# Tuning a nanobody against a MoaF-like domain

The target is a MoaF-like domain-containing protein from Flammeovirgaceae.

Target sequence: MNKKDLAGKTLVYAYDNGESYQLDFEEKLVKWTCIAGSAKGYSGTEIYDFAEVAPDILFVSWLEKSREVVSAVFNLNTMKVFCSYVYEMEKHQWEGKIISFSGR

Starting nanobody, numbered sequentially along the chain: QVQLQESGGGLVQAGGSLRLSCAASGNISSAYIMGWYRQAPGKERELVAGILRGVTTNYADSVKGRFTISRDNAKNTVYLQMNSLKPEDTAVYYCAVVFLYRGSSDGVYAYWGQGTQVTVSS

Co-folded model of the target and the binder:
């Protein structure tokens, strides 16, 4: 799977801390939307990088306007998500569950 | 740990303007979210305007183009400029700031102000 294969797909996931996100993929851009939690209703569109690092294990990363690097691993075999990002020079790591991945 | 105090509410005629201020007792420059929420009688509290991670703004559709959120980090203050006010903007307005737990995946926590009344007469 490459970025061309991701185009048109939607990924929904929920972190254990109550924040939930939807990613809408295009070939070069990803739209993220927070659909539940404290950041509900916020969205952005970013240039992203992608690799399938093992069968059905997706690594997605991007740089947000806040200069925050977001890195996420989606394991479609276990339906788990792990996210790491840096904000205000502090590293944060969240984990949660994949709800859906359309076109899988 | 952080206390928030809203000010600037009051009675105003339709079409008028108000500027709300939210003064924080501590440094809020690293807040994950800085936001204004409102609750009208008989309604649930709703987001009015917010800033996610210092730059990404979100506005309720009903206030887009009329309201502007801003901040002054040196004063630990968040503002809401409300223009072209309508009777349906009548509500108690609350300031909130949300922080991430440092170095942990434990999530977020929020501080809320006590609220300020905005009443828009026709």
């Amino acid at each position: 799977m490459n970025k061309k294969d991701l185009a048109g797909k939607t990924l929904v996931y929920a972190y254990d801390n109550g924040e939930s996100y939807q990613l809408d993929f295009e070939e070069k851009l990803v739209k993220w939307t927070c659909i539940a939690g404290s950041a509900k209703g916020y969205s952005g569109t970013e240039i992203y990088d992608f690799a399938e690092v093992a069968p059905d294990i997706l690594f997605v990363s991007w740089l947000e306007k806040s200069r925050e690097v977001v890195s996420a691993v989606f394991n479609l075999n276990t339906m788990k998500v792990f996210c790491s990002y840096v904000y205000e020079m502090e590293k944060h790591q969240w984990e949660g569950k994949i709800i859906s991945f359309s076109g899988r | 740990q952080v206390q928030l105090q809203e000010s600037g509410g009051g009675l105003v005629q339709a079409g008028g303007s108000l500027r709300l201020s939210c003064a924080a007792s501590g440094n809020i420059s690293s807040a994950y979210i800085m936001g204004w929420y409102r609750q009208a009688p008989g309604k649930e509290r709703e987001l009015v305007a917010g800033i996610l991670r210092g730059v990404t703004t979100n506005y309720a559709d009903s206030v887009k183009g009329r309201f502007t959120i801003s901040r002054d980090n040196a004063k630990n203050t968040v503002y809401l400029q409300m223009n072209s006010l309508k009777p349906e903007d009548t509500a108690v307005y609350y300031c909130a700031v949300v922080f991430l737990y440092r170095g942990s995946s434990d999530g977020v926590y929020a501080y809320w102000g006590q609220g300020t009344q905005v009443t828009v007469s026709s």

Every structure and binding outcome here is a computed prediction, not a measurement.

## Step 1: R102K

Problem: The binder's CDR3 residue Arg102 rests against target Glu90. What does R102K do to the predicted strength of the complex?

Solution: Nothing notable. The shorter lysine keeps the positive charge but only grazes Glu90. The starting design remains the parent.

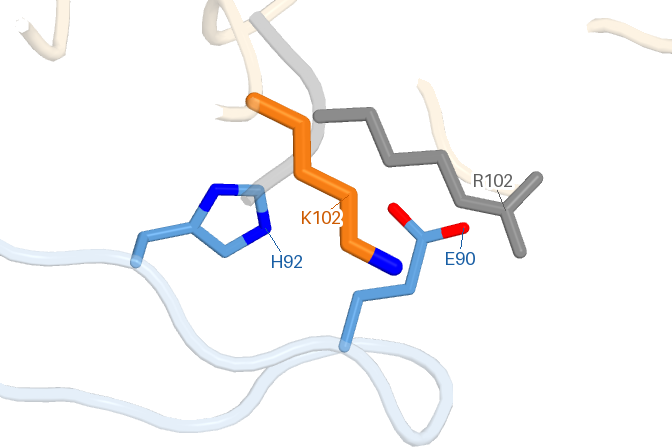
R102K near target Glu90 and His92, with the old side chain gray, the new one orange and target residues blue. Only one of the repeated predictions is pictured each time, with dashes for its possible hydrogen bonds; only those that persist from model to model count as bonds in the text.

## Step 2: S29N, S104I, V108R

Problem: Binder Ser29 brushes target Tyr87, Ser104 has no steady partner, and Val108 grazes target Glu19 and Ser38. Do S29N, S104I and V108R together enhance predicted binding?

Solution: No, they reduce it. No reliable pose emerges, so contacts cannot explain the loss. All three are dropped.

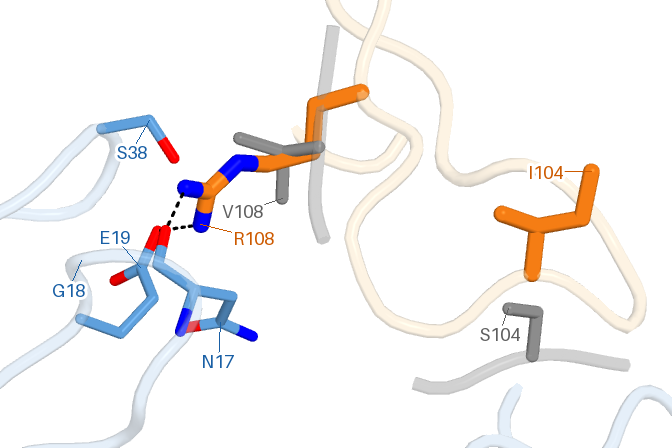
V108R and S104I with target Asn17, Glu19 and Ser38.

## Step 3: V98M

Problem: Binder Val98, in CDR3, hardly reaches target Ser38. Does V98M help or hurt predicted binding?

Solution: It helps, and joins the parent. Methionine also just brushes Ser38, but binder Tyr32 now packs against target Glu19 and Trp94, and the backbone of binder Gly54 hydrogen-bonds to target Tyr87. The benefit looks indirect, perhaps from resettling the loops.

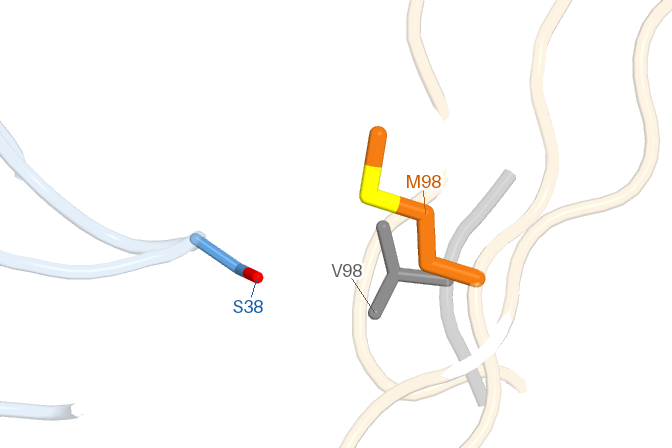
V98M beside target Ser38.

## Step 4: R102K

Problem: In the Met98 parent, binder Arg102 only skims target Lys91. Would R102K be worth keeping here?

Solution: Yes, predicted binding improves, and it stays. Lys102 forms a salt bridge with target Glu90. The same change was neutral in step 1, so its value seems to depend on how the loop sits.

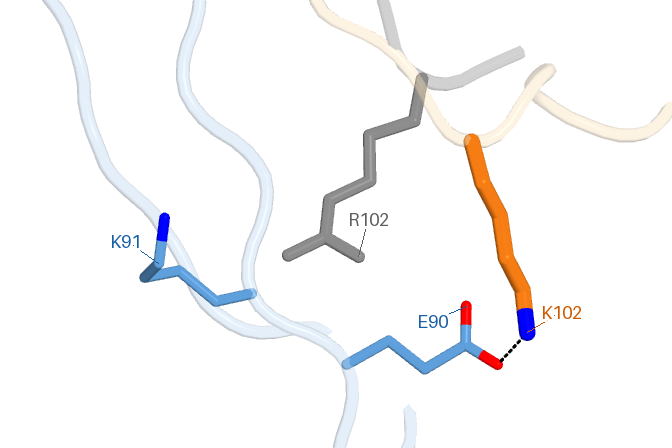
R102K with target Glu90 and Lys91.

## Step 5: G107P

Problem: Binder Gly107, in CDR3, lightly touches target Asn17. Would G107P be predicted to mature affinity?

Solution: No, it erodes affinity and is dropped. Proline packs against Asn17, and binder Leu100 gains target Tyr85. But binder Tyr32 loses its hydrogen bond to target Glu19, and binder Thr56 leaves target Trp32. A stiffer backbone may unsettle the wider fit.

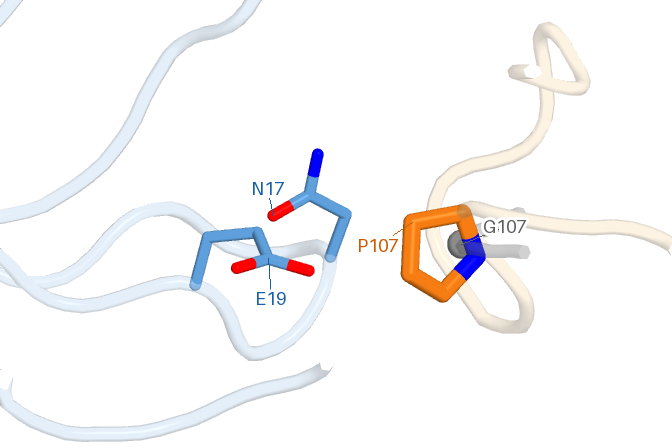
G107P with target Asn17 and Glu19.

## Step 6: T57M

Problem: Binder Thr57, in CDR2, grazes target Tyr42. With T57M, is the binder predicted to become less sticky?

Solution: Yes, far less, so threonine stays. Methionine finds no steady partner, and binder Tyr32 loses its bond to target Glu19. These small shifts do not readily explain so large a drop.

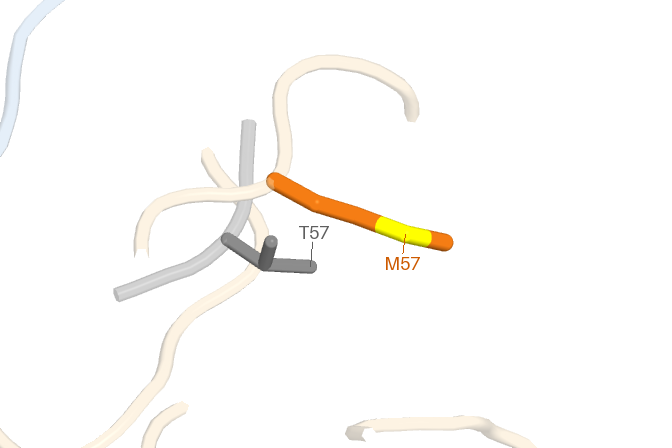
T57M, with no target residue close enough to draw.

## Step 7: N58M

Problem: Binder Asn58, in CDR2, lies against target Tyr42. What does N58M do to the complex's modelled strength?

Solution: It weakens it and is dropped. Methionine covers both Gly41 and Tyr42 of the target, but binder Tyr32's bond to target Glu19 disappears. Asparagine can hydrogen-bond to the target backbone here, as it does in the starting design, which may matter more than extra packing.

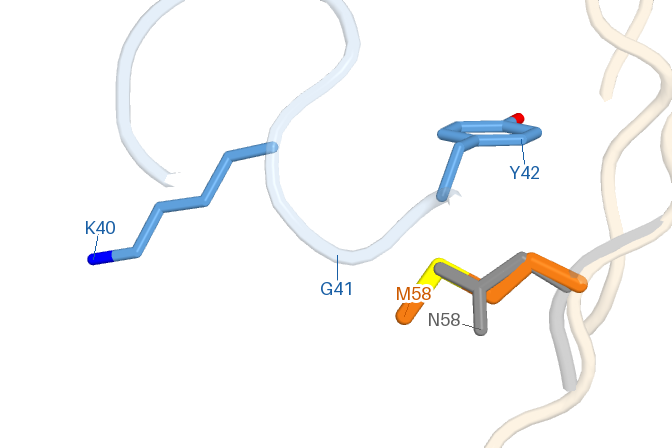
N58M with target Lys40, Gly41 and Tyr42.

## Step 8: V55L

Problem: Binder Val55, in CDR2, packs against target Ser66. Does V55L enhance predicted binding?

Solution: No, it reduces it sharply, so valine stays. Leucine touches target Lys65 as well as Ser66, yet binder Tyr32 again loses its bond to target Glu19. The longer side chain may nudge the binder out of position.

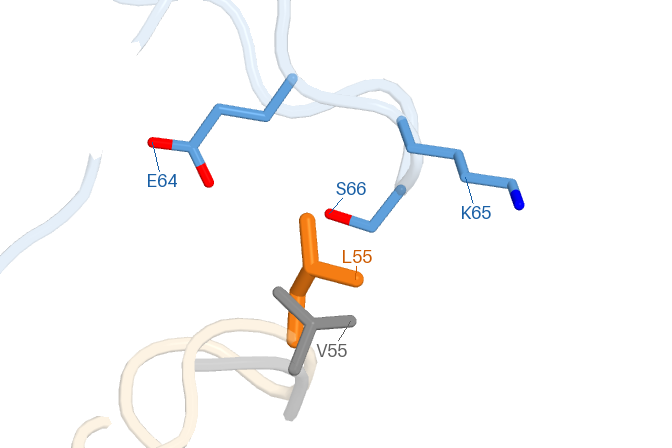
V55L with target Glu64, Lys65 and Ser66.

## Step 9: R53G, T57K, G107D

Problem: Binder Arg53, in CDR2, forms salt bridges with target Glu64 and Glu68 and leans on Tyr87. Binder Thr57 and Gly107 merely brush target Tyr42 and Asn17, respectively. Do R53G, T57K and G107D together help or hurt predicted binding?

Solution: They hurt badly, leave no trustworthy pose, and are discarded. Losing arginine's charge against an acidic patch is a plausible cause, but the three effects cannot be separated.

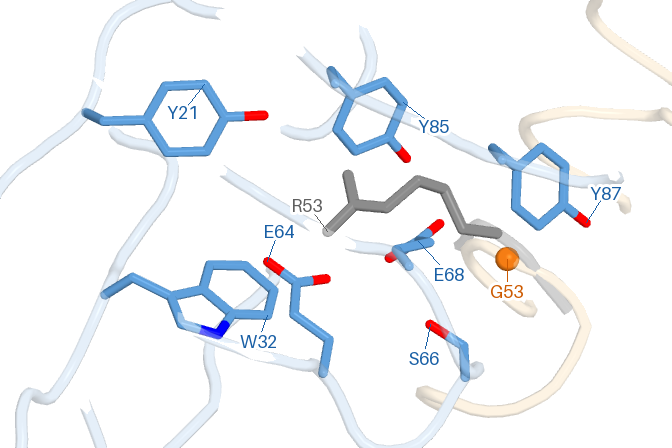
The R53G site with target Glu64, Glu68 and Tyr87.

## Step 10: S30G

Problem: Binder Ser30, in CDR1, sits against target Glu88. Would S30G be worth keeping?

Solution: Not especially; predicted binding barely changes, and the parent stands. Glycine only skims target Tyr87 and Glu88, suggesting that the serine side chain contributes little.

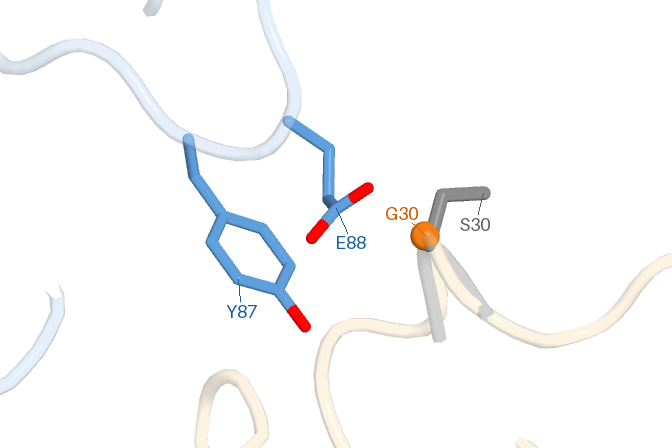
S30G with target Tyr87 and Glu88.

## Step 11: T56Y

Problem: Binder Thr56, in CDR2, packs against target Trp32 and Tyr42. Would T56Y count as affinity-maturing in the model?

Solution: Yes, it matures affinity and joins the parent. Tyrosine gives up Tyr42 but spans target Trp32, Gly44, Glu46, Glu64 and Lys65, hydrogen-bonding to Glu46 and the Lys65 backbone. A broad ring with a polar tip likely suits this partly aromatic, partly charged surface.

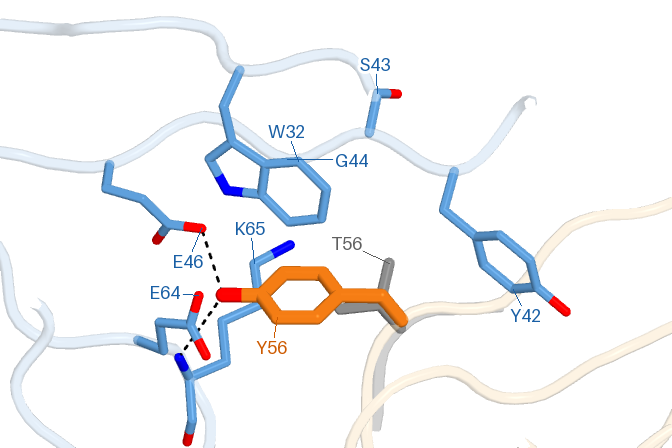
T56Y with target Trp32, Gly44, Glu46, Glu64 and Lys65.

## Step 12: Y56V, N58L, K102G

Problem: Binder Tyr56 holds the contacts just described. Binder Asn58 packs against target Gly41 and Tyr42 and bonds to the Lys40 backbone, while binder Lys102 now lacks a steady partner. With Y56V, N58L and K102G, is the binder predicted to become less sticky?

Solution: Yes, much less, and the set is dropped. Val56 retains only target Trp32, Leu58 packs without the hydrogen bond, and Gly102 has no steady contact. Binder Tyr32's bond to target Glu19 goes too. The stripped CDR2 contacts are likely culprits, though no change is isolated.

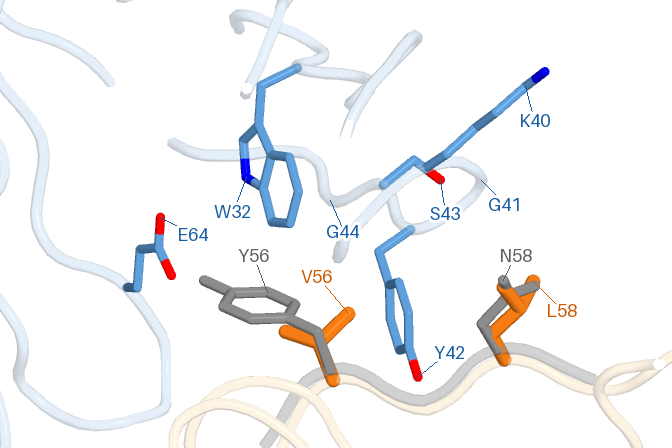
Y56V and N58L with target Trp32, Lys40, Tyr42 and Glu64.

## Step 13: Y32N, S105L, G107N

Problem: Binder Tyr32, in CDR1, packs against target Glu19 and Trp94 and hydrogen-bonds to Glu19. Binder Ser105 brushes target Asp16 and Asn17, and binder Gly107 brushes Asn17. What do Y32N, S105L and G107N do to the complex's predicted strength?

Solution: They weaken it and are dropped. Asn32 only grazes target Ser38, Asn107 has no steady contact, and Leu105 settles against target Tyr85 and Trp94. Binder Ile33 trades target Ser38 and Ala39 for Tyr42. Leucine may not fully replace the lost ring, but the changes are entangled.

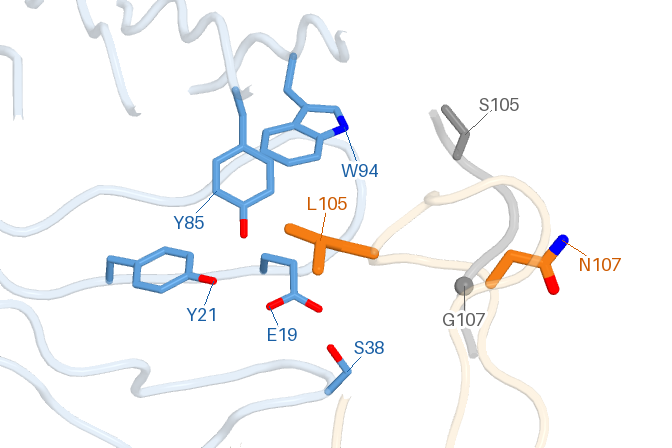
S105L and G107N with target Tyr85 and Trp94, the parent laid onto the new pose.

## Step 14: Y32E

Problem: Binder Tyr32 still holds target Glu19 and Trp94. Does Y32E alone enhance predicted binding?

Solution: No, it reduces it greatly, and the parent stands. The pose shifts, Glu32 scarcely reaches target Tyr87, and binder Ser29's backbone bond to Tyr87 is lost. The likely trouble is that no ring remains against Glu19 and Trp94.

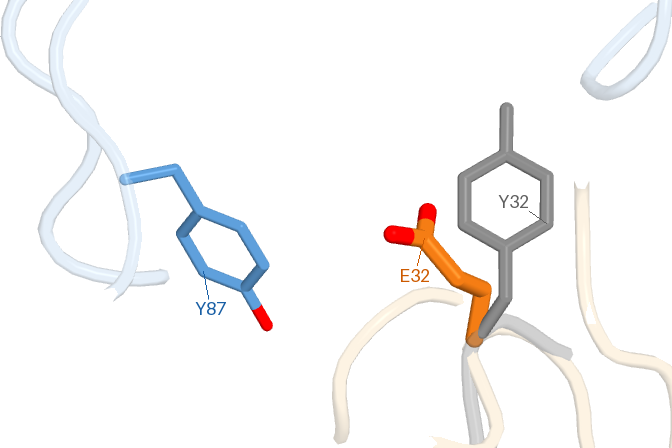
Y32E with target Tyr87, the parent laid onto the new pose.

## Step 15: Y32E, L100Y, V108I

Problem: Binder Tyr32 holds target Glu19 and Trp94, binder Leu100 packs against target His92 and Trp94, and binder Val108 against target Ser38. Do Y32E, L100Y and V108I together help or hurt predicted binding?

Solution: They help, and all three join the parent. Tyr100 takes over Tyr32's job, packing against Glu19 and Trp94 and hydrogen-bonding to Glu19. Glu32 packs against and bonds to target Tyr85, while Ile108 keeps Ser38. This handover probably explains the contrast with step 14, although L100Y and V108I are never tested apart.

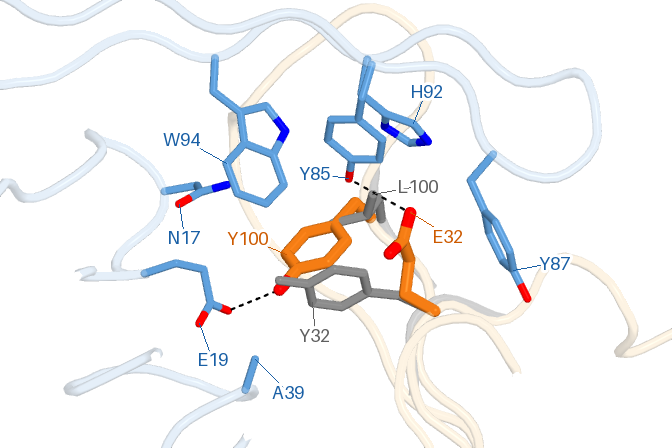
Y32E and L100Y with target Glu19, Tyr85 and Trp94.

## Step 16: Y56R

Problem: Binder Tyr56 packs against target Trp32, Gly44, Glu64 and Lys65, bonding to Glu46 and the Lys65 backbone. Would Y56R be worth keeping?

Solution: No, predicted binding declines steeply, with no dependable pose to inspect. Despite the nearby glutamates, a flexible positive side chain seems a poor substitute for tyrosine's ring and hydroxyl.

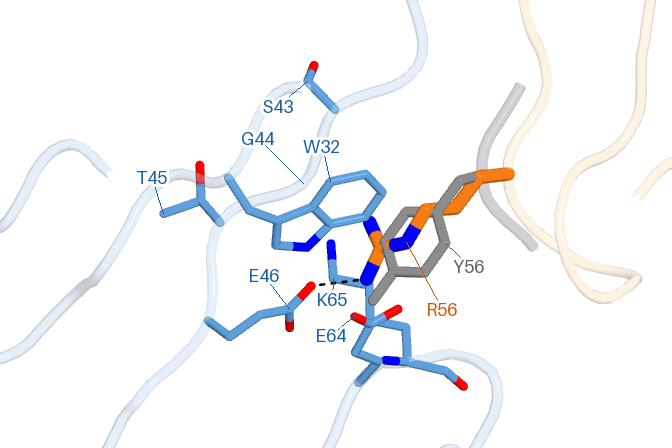
Y56R with target Trp32, Glu46, Glu64 and Lys65.

## Step 17: F99Y

Problem: Binder Phe99, in CDR3, has no steady target contact. Would F99Y be expected to mature affinity?

Solution: No, predicted affinity stays flat, and the parent stands. The added hydroxyl finds no steady partner on the target either.

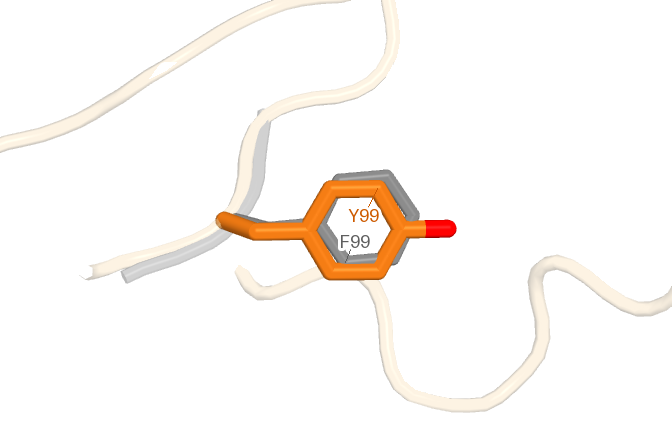
F99Y, with no target residue near enough to show.

## Step 18: L52W

Problem: Binder Leu52, in CDR2, packs against target Trp32 and Tyr42. With L52W, is the binder predicted to become less sticky?

Solution: Yes, so leucine stays. Tryptophan keeps both partners and adds target Glu64, while binder Arg53 gains target Tyr85. These gains do not explain the decline; the bulky ring may crowd the site.

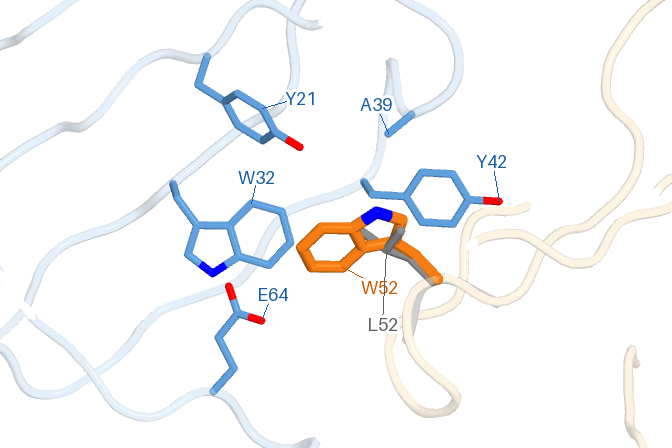
L52W with target Trp32, Tyr42 and Glu64.

## The resulting design

The best design comes from step 15 and carries Y32E, T56Y, V98M, L100Y, R102K and V108I. It is predicted to bind far better than the start, with a confidently modelled interface.

Final sequence: QVQLQESGGGLVQAGGSLRLSCAASGNISSAEIMGWYRQAPGKERELVAGILRGVYTNYADSVKGRFTISRDNAKNTVYLQMNSLKPEDTAVYYCAVMFYYKGSSDGIYAYWGQGTQVTVSS

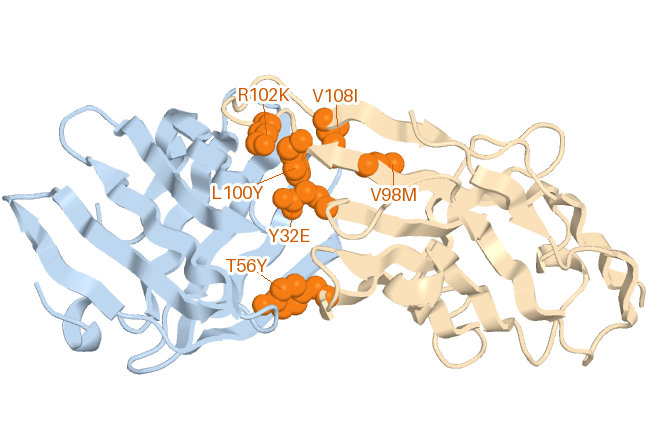
The final complex, with the target pale blue, the binder pale orange and changed side chains as orange spheres.

## What this target wants

In CDR2, the predictions favor tyrosine at binder position 56, reaching from target Trp32 to Glu46 and Lys65. Around it, they favor keeping Arg53 against target Glu64, Asn58 against the target's Lys40 backbone, and modestly sized Leu52, Val55 and Thr57.

They also favor a tyrosine against target Glu19 and Trp94, supplied from binder position 32 or 100. With Tyr100 and Ile108 present, binder Glu32 can engage target Tyr85. Binder Ile33 and Ile108 provide aliphatic packing at target Ser38. Met98 seems to help indirectly, while Lys102 helps only in context and its salt bridge does not persist.

The predictions argue against extra bulk at binder positions 52, 55 and 57, methionine at 58, arginine at 56, proline at 107, and removing the ring at 32 without a replacement. Added contacts alone do not guarantee better predicted binding.